# Minibinder design against a Jannaschia response regulator

The target is a response regulator from uncultured Jannaschia sp.

Target sequence: MRPEHDIPPETRPIRVLVLDDEPMILMGLRHTFISAGFEPICARSCAKALKAIDERSPDVAILDVNLGHETCEVVAHRLRKMQVPFALHTGDLDRQGELVTRLAAAILAKPSFPETIVQVVQNLHRDRTETSSEEFGAKVR

Starting binder: GPMTPEEQAEILSFLYRVAEEARQGRPMTEEVERRLEDAYRRLFAEGRPAAEFMAAMQEILREAQ

Co-folded model of the target and the binder:
């Protein structure tokens, strides 16, 4: 047994909540994340996303802003309260109106390449783990 | 073998386009959507070659013109 390499790795895949009411988007993102070694959790409505947050504890999220007759706002607020980082998945930067501005989150453009999507999620997850460590140390000065 | 990065990007780009057309009030027909869902299931759940999905995609794009 090697002490430094016997630490249980954080080996479970990163859980990515994907909220979008378009089934083709969920289809594409599910494949993208599985191929990159993530565990996608797909939801087509805010109600399904909130249930998934409670039951499956996603590590990061990708949220479409407009979901037909609702917006992602309630899900974004829940994720922020739980300190789960997220990006807003917007098909047109002109849609950076009041809601997107108010949420002040990372932006993932529609369309994006698979590598870009994966990179955004990796950055969000890295920042979460670094922020946790940094909160303790960075305020010592 | 596994799908190439180029094939992944092309499929994802197509799926974004289908979703955007639907959002703009121009959804593909129910028949086309069923064909895409079946091709997707064959590719990702049954491990069929990506070329089968690509062929379905190209046929759908040509039919939409």
């Amino acid at each position: 047994m090697r002490p430094e390499h016997d630490i249980p790795p954080e080996t479970r895949p990163i859980r990515v909540l994907v909220l979008d009411d378009e089934p083709m988007i969920l289809m594409g993102l599910r494949h993208t994340f599985i191929s990159a070694g993530f565990e996608p959790i797909c939801a087509r409505s805010c109600a399904k996303a909130l249930k998934a947050i409670d039951e499956r504890s996603p590590d990061v999220a990708i949220l479409d802003v407009n979901l037909g007759h609702e917006t992602c706002e309630v899900v974004a607020h829940r994720l922020r309260k739980m300190q789960v980082p997220f990006a807003l998945h917007t098909g047109d930067l002109d849609r950076q109106g009041e809601l997107v501005t108010r949420l002040a989150a990372a932006i993932l453009a529609k369309p994006s390449f698979p590598e870009t999507i994966v990179q955004v999620v990796q950055n969000l997850h890295r920042d979460r783990t670094e922020t946790s460590s940094e909160e303790f140390g960075a305020k010592v000065r | 073998g596994p799908m190439t990065p180029e094939e992944q990007a092309e499929i994802l780009s197509f799926l974004y386009r289908v979703a955007e057309e639907a959002r703009q009030g121009r959804p593909m027909t129910e028949e086309v959507e069923r064909r895409l869902e079946d091709a997707y299931r064959r590719l990702f759940a049954e491990g069929r070659p990506a070329a089968e999905f690509m062929a379905a995609m190209q046929e759908i794009l040509r039919e939409a013109q």

All structures and effects described here were predicted by a model of the complex, and none was measured.

## 1. E37S + Y40E

Glu37 and Tyr40, in the binder's second helix, both lay against target Met27, and Tyr40 hydrogen-bonded to its backbone. Predicted binding was far weaker, and the model found no reliable placement. A short polar residue and a carboxylate probably made poor cover for the methionine.

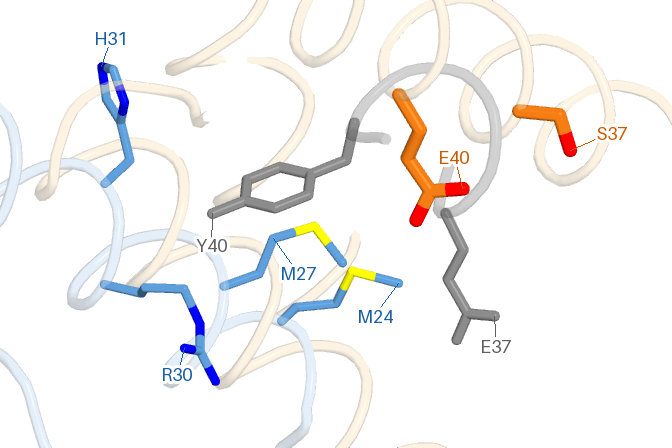
E37S + Y40E on the parent's pose near target Met27, Arg30 and His31, with old side chains gray, new ones orange and target residues blue. These views use one predicted model apiece and draw its polar contacts as dashes; the text goes by what most predictions agree on, which may be fewer bonds.

## 2. L12S + Y16V

In the first helix, Leu12 touched target Gly28 and Pro114. Tyr16 reached target Ile25, His89 and Lys110 through Ser112, hydrogen-bonding to His89. The design was much less likely to bind, by the model, and had no dependable pose. Both replacements were smaller, and valine could not supply the hydrogen bond, so either might have been responsible.

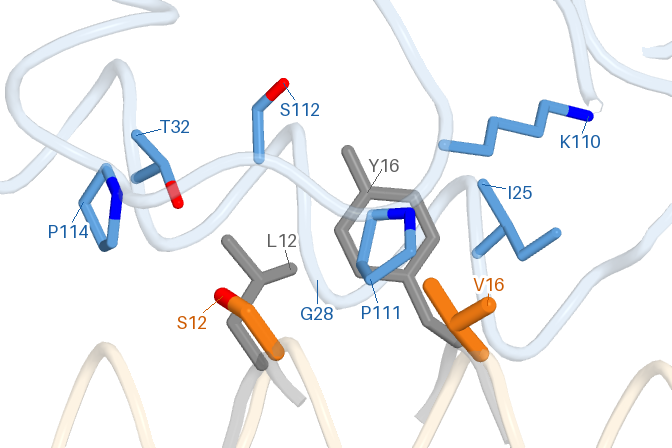
L12S + Y16V near target Ile25, Gly28, Pro111 and Pro114.

## 3. A19Y + L36F

Ala19 sat against target Glu22 and Ile25, and Leu36 against target Met24. This pair was expected to give a far weaker binder. No trustworthy complex emerged, perhaps because one or both rings overfilled a close fit.

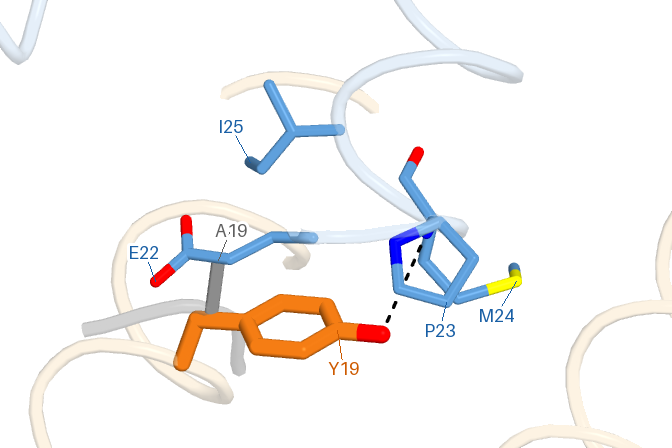
A19Y beside target Glu22, Pro23, Met24 and Ile25.

## 4. L15T + A22R

Leu15 rested on target Met24 and Met27, while Ala22 only grazed target Glu22. Predicted binding hardly changed, and the parent sequence stayed. Thr15 touched target Met24 and Gly28, and Arg22 formed a salt bridge with target Glu22. Binder Leu36 lost its Met24 contact, so gains and losses may have cancelled.

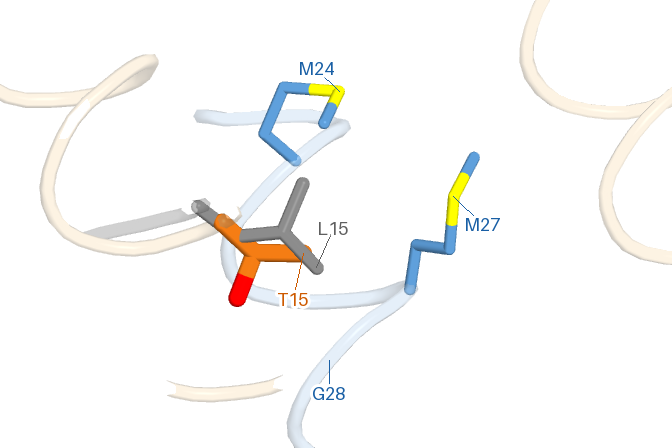
L15T with target Met24, Met27 and Gly28.

## 5. L15F + Y40W

Both substitutions enlarged residues touching target Met27, with Leu15 also covering Met24. By the model, the design was about as likely to bind as the parent sequence, which was retained. Phe15 added target Gly28 to its contacts, whereas Trp40 gave up Met27 and the backbone hydrogen bond for target His31. Better packing at one site may have offset a loss at the other.

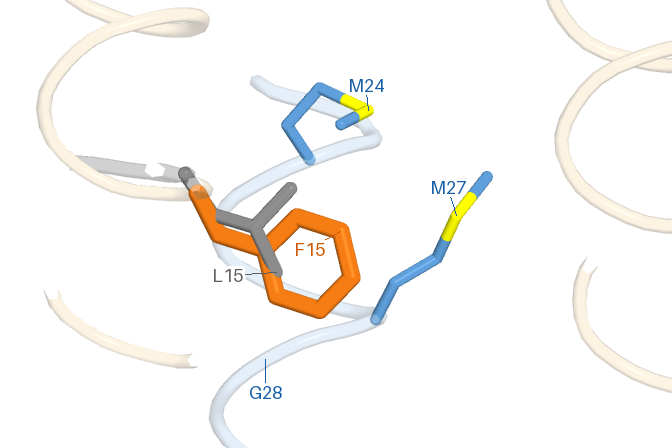
L15F against target Met24, Met27 and Gly28.

## 6. A22V

Ala22, in the first helix, made only glancing contact with target Glu22. Predicted binding was stronger with valine, and this design became the parent sequence.

Val22 had no lasting contact with the target, so its effect was presumably indirect, perhaps through the binder's own packing. Binder Tyr16 gained a hydrogen bond to the backbone of target Ser112, while Glu33 and Glu37 formed salt bridges with target Arg44 and Arg30, respectively. Tyr40 lost its backbone hydrogen bond.

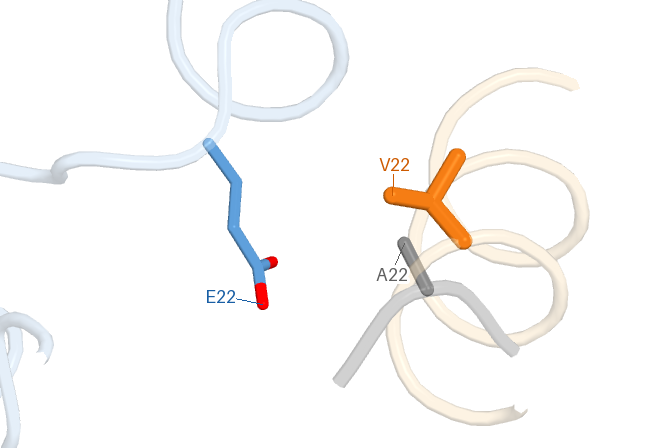
A22V next to target Glu22.

## 7. I11A + L15A

Ile11 had no consistent target contact, while Leu15 spanned target Met24 and Met27. The double alanine design was expected to be a much weaker binder. Ala15 reached only Met24, and the salt bridge from binder Glu37 to target Arg30 disappeared. A methyl group was plausibly too little at position 15, although threonine had been tolerated alongside A22R, and losing Ile11 may also have mattered.

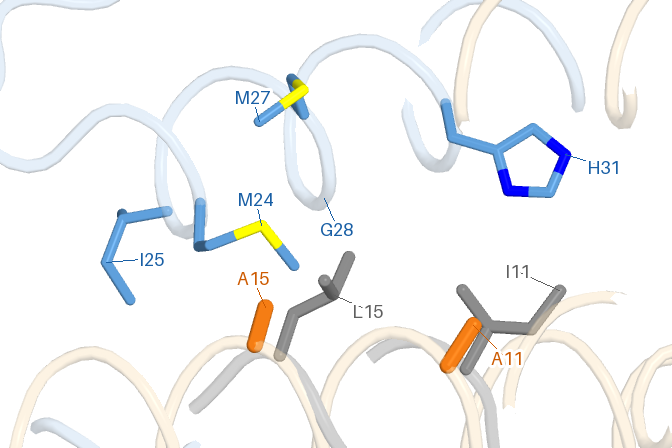
I11A + L15A near target Met24, Met27, Gly28 and His31.

## 8. L12P + Y16I

Leu12 still covered target Gly28 and Pro114, and Tyr16 now hydrogen-bonded to both target His89 and the Ser112 backbone. The model rated this design far less likely to bind and could not place it with confidence. Proline probably disrupted the first helix, and isoleucine lacked tyrosine's reach and hydroxyl.

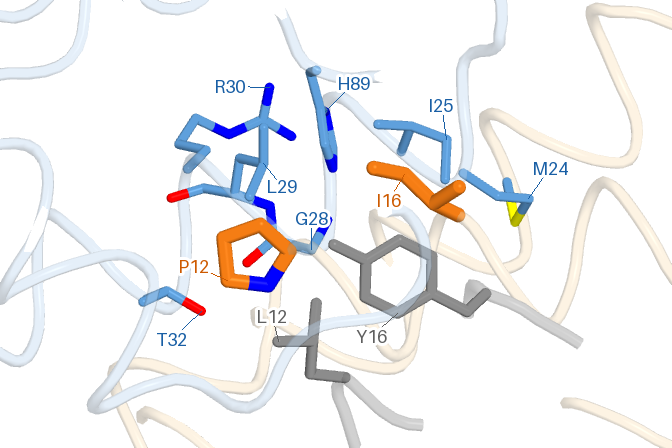
L12P + Y16I on the parent's pose near target Ile25, Gly28 and His89.

## 9. M3Y + F44W

Met3, in the N-terminal loop, and Phe44, in the second helix, both leaned on target His31. Predicted binding was essentially level, leaving the parent sequence in place. Tyr3 and Trp44 kept the same partner, suggesting that this edge had room for larger rings without rewarding them.

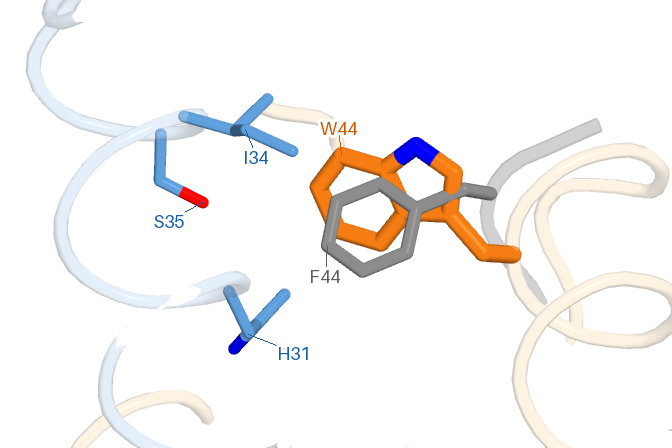
F44W near target His31, Ile34 and Ser35.

## 10. E33Q + E37R

Glu33 touched target Pro23 and paired with target Arg44, while Glu37 paired with target Arg30. The resulting binder was expected to be weaker. Gln33 made no persistent contact, and Arg37 only brushed target Met27. Binder Tyr40 regained its backbone hydrogen bond, but that apparently did not make up for losing both salt bridges and bringing a positive charge toward the arginines.

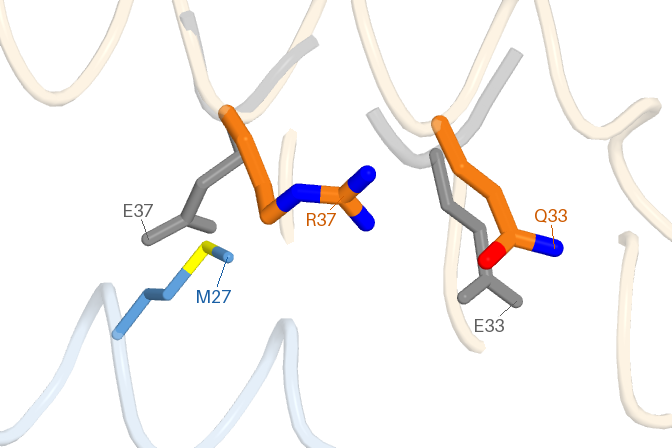
E33Q + E37R near target Met27, with the old binder laid onto the new pose.

## 11. F44L

Phe44 lay against target His31. With leucine there, predicted binding was about the same, and the substitution was not carried forward. Leu44 kept the contact, so an aromatic ring seemed unnecessary.

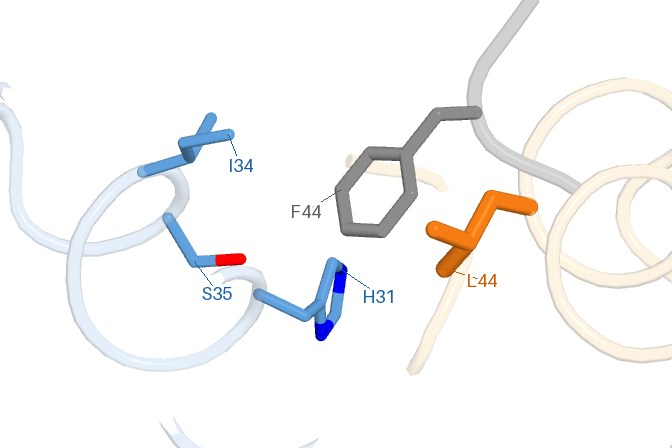
F44L beside target His31, Ile34 and Ser35.

## 12. V18T + F44L

Val18, in the first helix, touched target Met24, and Phe44 touched target His31. The design was far less likely to bind, by the model, and its placement was uncertain. Since F44L alone had been neutral, V18T was the likely cause. Threonine has nearly valine's shape, which suggests that the cost came from putting a hydroxyl into a nonpolar contact.

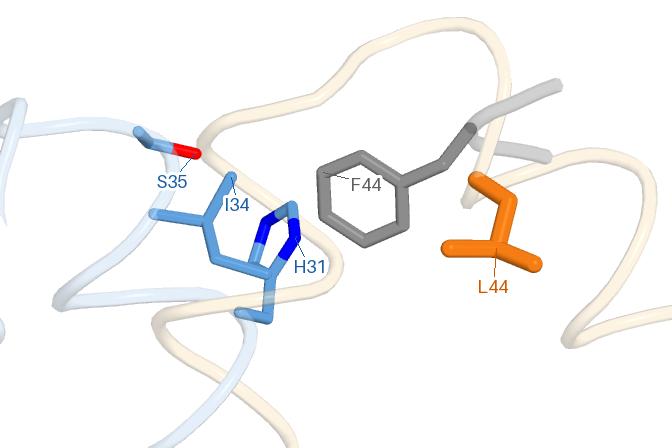
F44L on the parent's pose near target His31, Ile34 and Ser35.

## 13. L15F + Y40L

Leu15 contacted target Met24 and Met27, and Tyr40 contacted target Met27 and His31. This combination was expected to be a stronger binder and became the parent sequence.

Phe15 again extended to target Gly28, whose lack of a side chain leaves room for a ring, and Leu40 kept both of tyrosine's partners. Binder Met28, Leu36 and Phe44 gained contacts with target Met24, Met27 and Ile34, respectively. Leucine may have accommodated Phe15 better than tryptophan had in design 5, but the parents differed and neither substitution was tested alone.

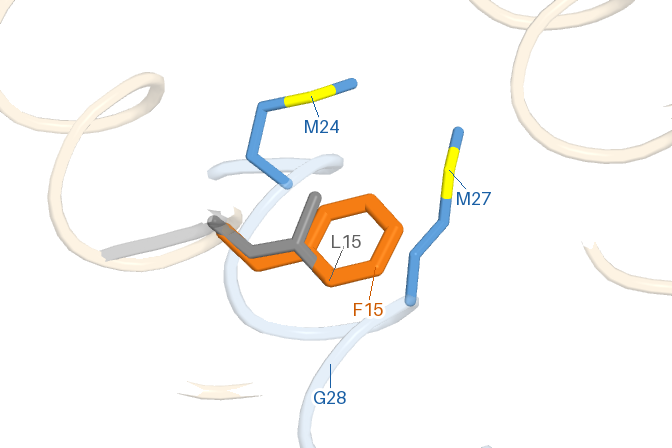
L15F over target Met24, Met27 and Gly28.

## 14. L12V + L43M

Leu12 bridged target Gly28 and Pro114, whereas Leu43 had no regular target contact. Predicted binding was weaker. Val12 kept Pro114 but lost Gly28, and Met43 remained off the interface. Valine's shorter reach was the visible explanation, though an internal effect of Met43 could not be excluded.

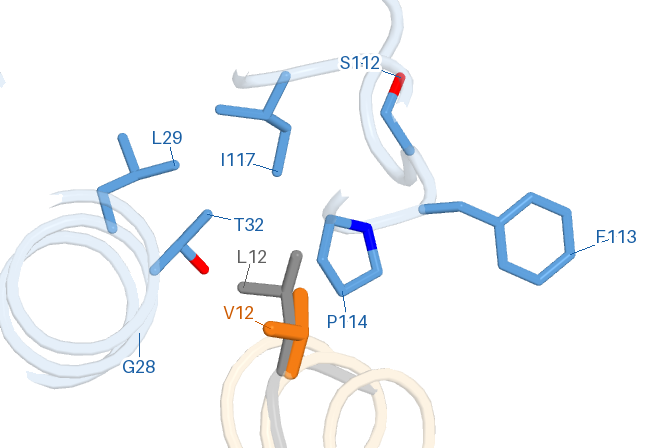
L12V near target Gly28, Phe113 and Pro114.

## 15. L36Q

Leu36 now nestled against both target Met24 and Met27. Glutamine made the design much less likely to bind, by the model, and no convincing pose remained. This single substitution pointed to a need for nonpolar character here, since an amide buried against methionines would find few hydrogen-bond partners.

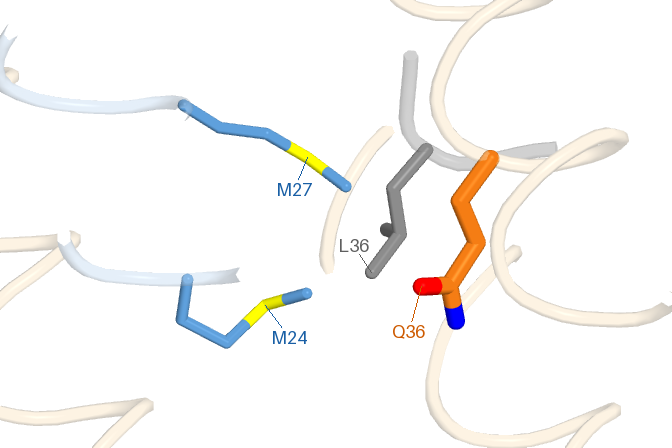
L36Q on the parent's pose beside target Met24 and Met27.

## 16. F44L + F53I

Phe44 touched target His31 and Ile34, while Phe53, in the third helix, made no sustained target contact. Predicted binding was stronger, and both substitutions were kept.

Leu44 retained only His31, and Ile53 stayed off the interface. Binder Met3 and Leu40 lost their His31 contacts, and Glu37 lost its salt bridge, so the contacts did not explain the gain. F53I may have improved the binder's internal packing, but F44L had been tested alone only in an earlier parent sequence.

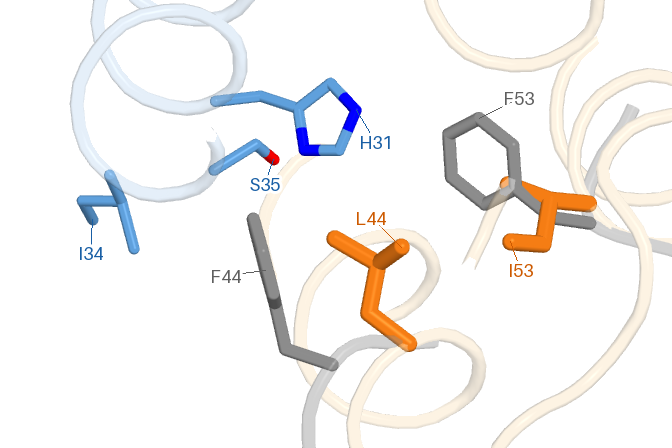
F44L + F53I, with target His31, Ile34 and Ser35 drawn.

## The best design and what the target wants

Design 16 was the best, carrying L15F + A22V + Y40L + F44L + F53I. It had a confidently modelled interface and was expected to be a far stronger binder than the starting sequence.

Final binder: GPMTPEEQAEILSFFYRVAEEVRQGRPMTEEVERRLEDALRRLLAEGRPAAEIMAAMQEILREAQ

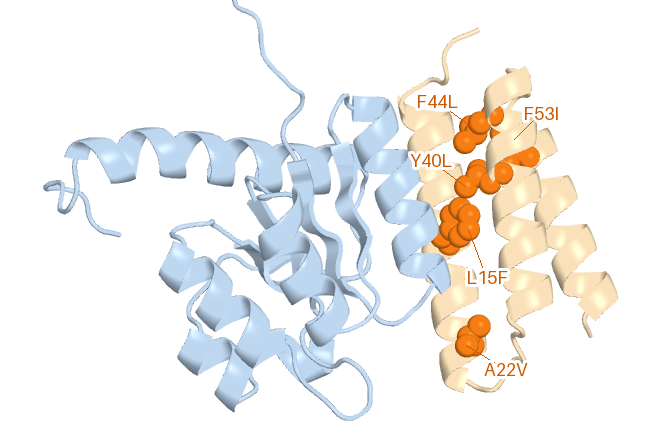
The whole final complex, with the target pale blue, the binder pale orange and side chains that differ from the start as orange spheres.

The predictions favored nonpolar cover for target Met24, Met27 and Gly28, supplied by binder Phe15, Val18 and Leu36, with Leu12 reaching across to target Pro114. Phe15 helped when paired with Leu40. Binder Tyr16 appeared to anchor the interface through packing and hydrogen bonds to target His89 and Ser112, although it was never changed alone. A small Ala19 fitted against target Ile25.

At the edges, the predictions favored acidic residues facing the target's arginines, with the pairing of binder Glu33 and target Arg44 surviving to the end. Position 44, beside target His31, accepted leucine or an aromatic residue. Val22, and possibly Ile53, helped without steady target contact.

The clearest things to avoid, by the model, were polar residues at binder positions 18 and 36. Paired substitutions also argued against shortening Leu12 or Tyr16, proline in the first helix, alanines at 11 and 15, rings at 19 and 36, and serine at 37 with glutamate at 40.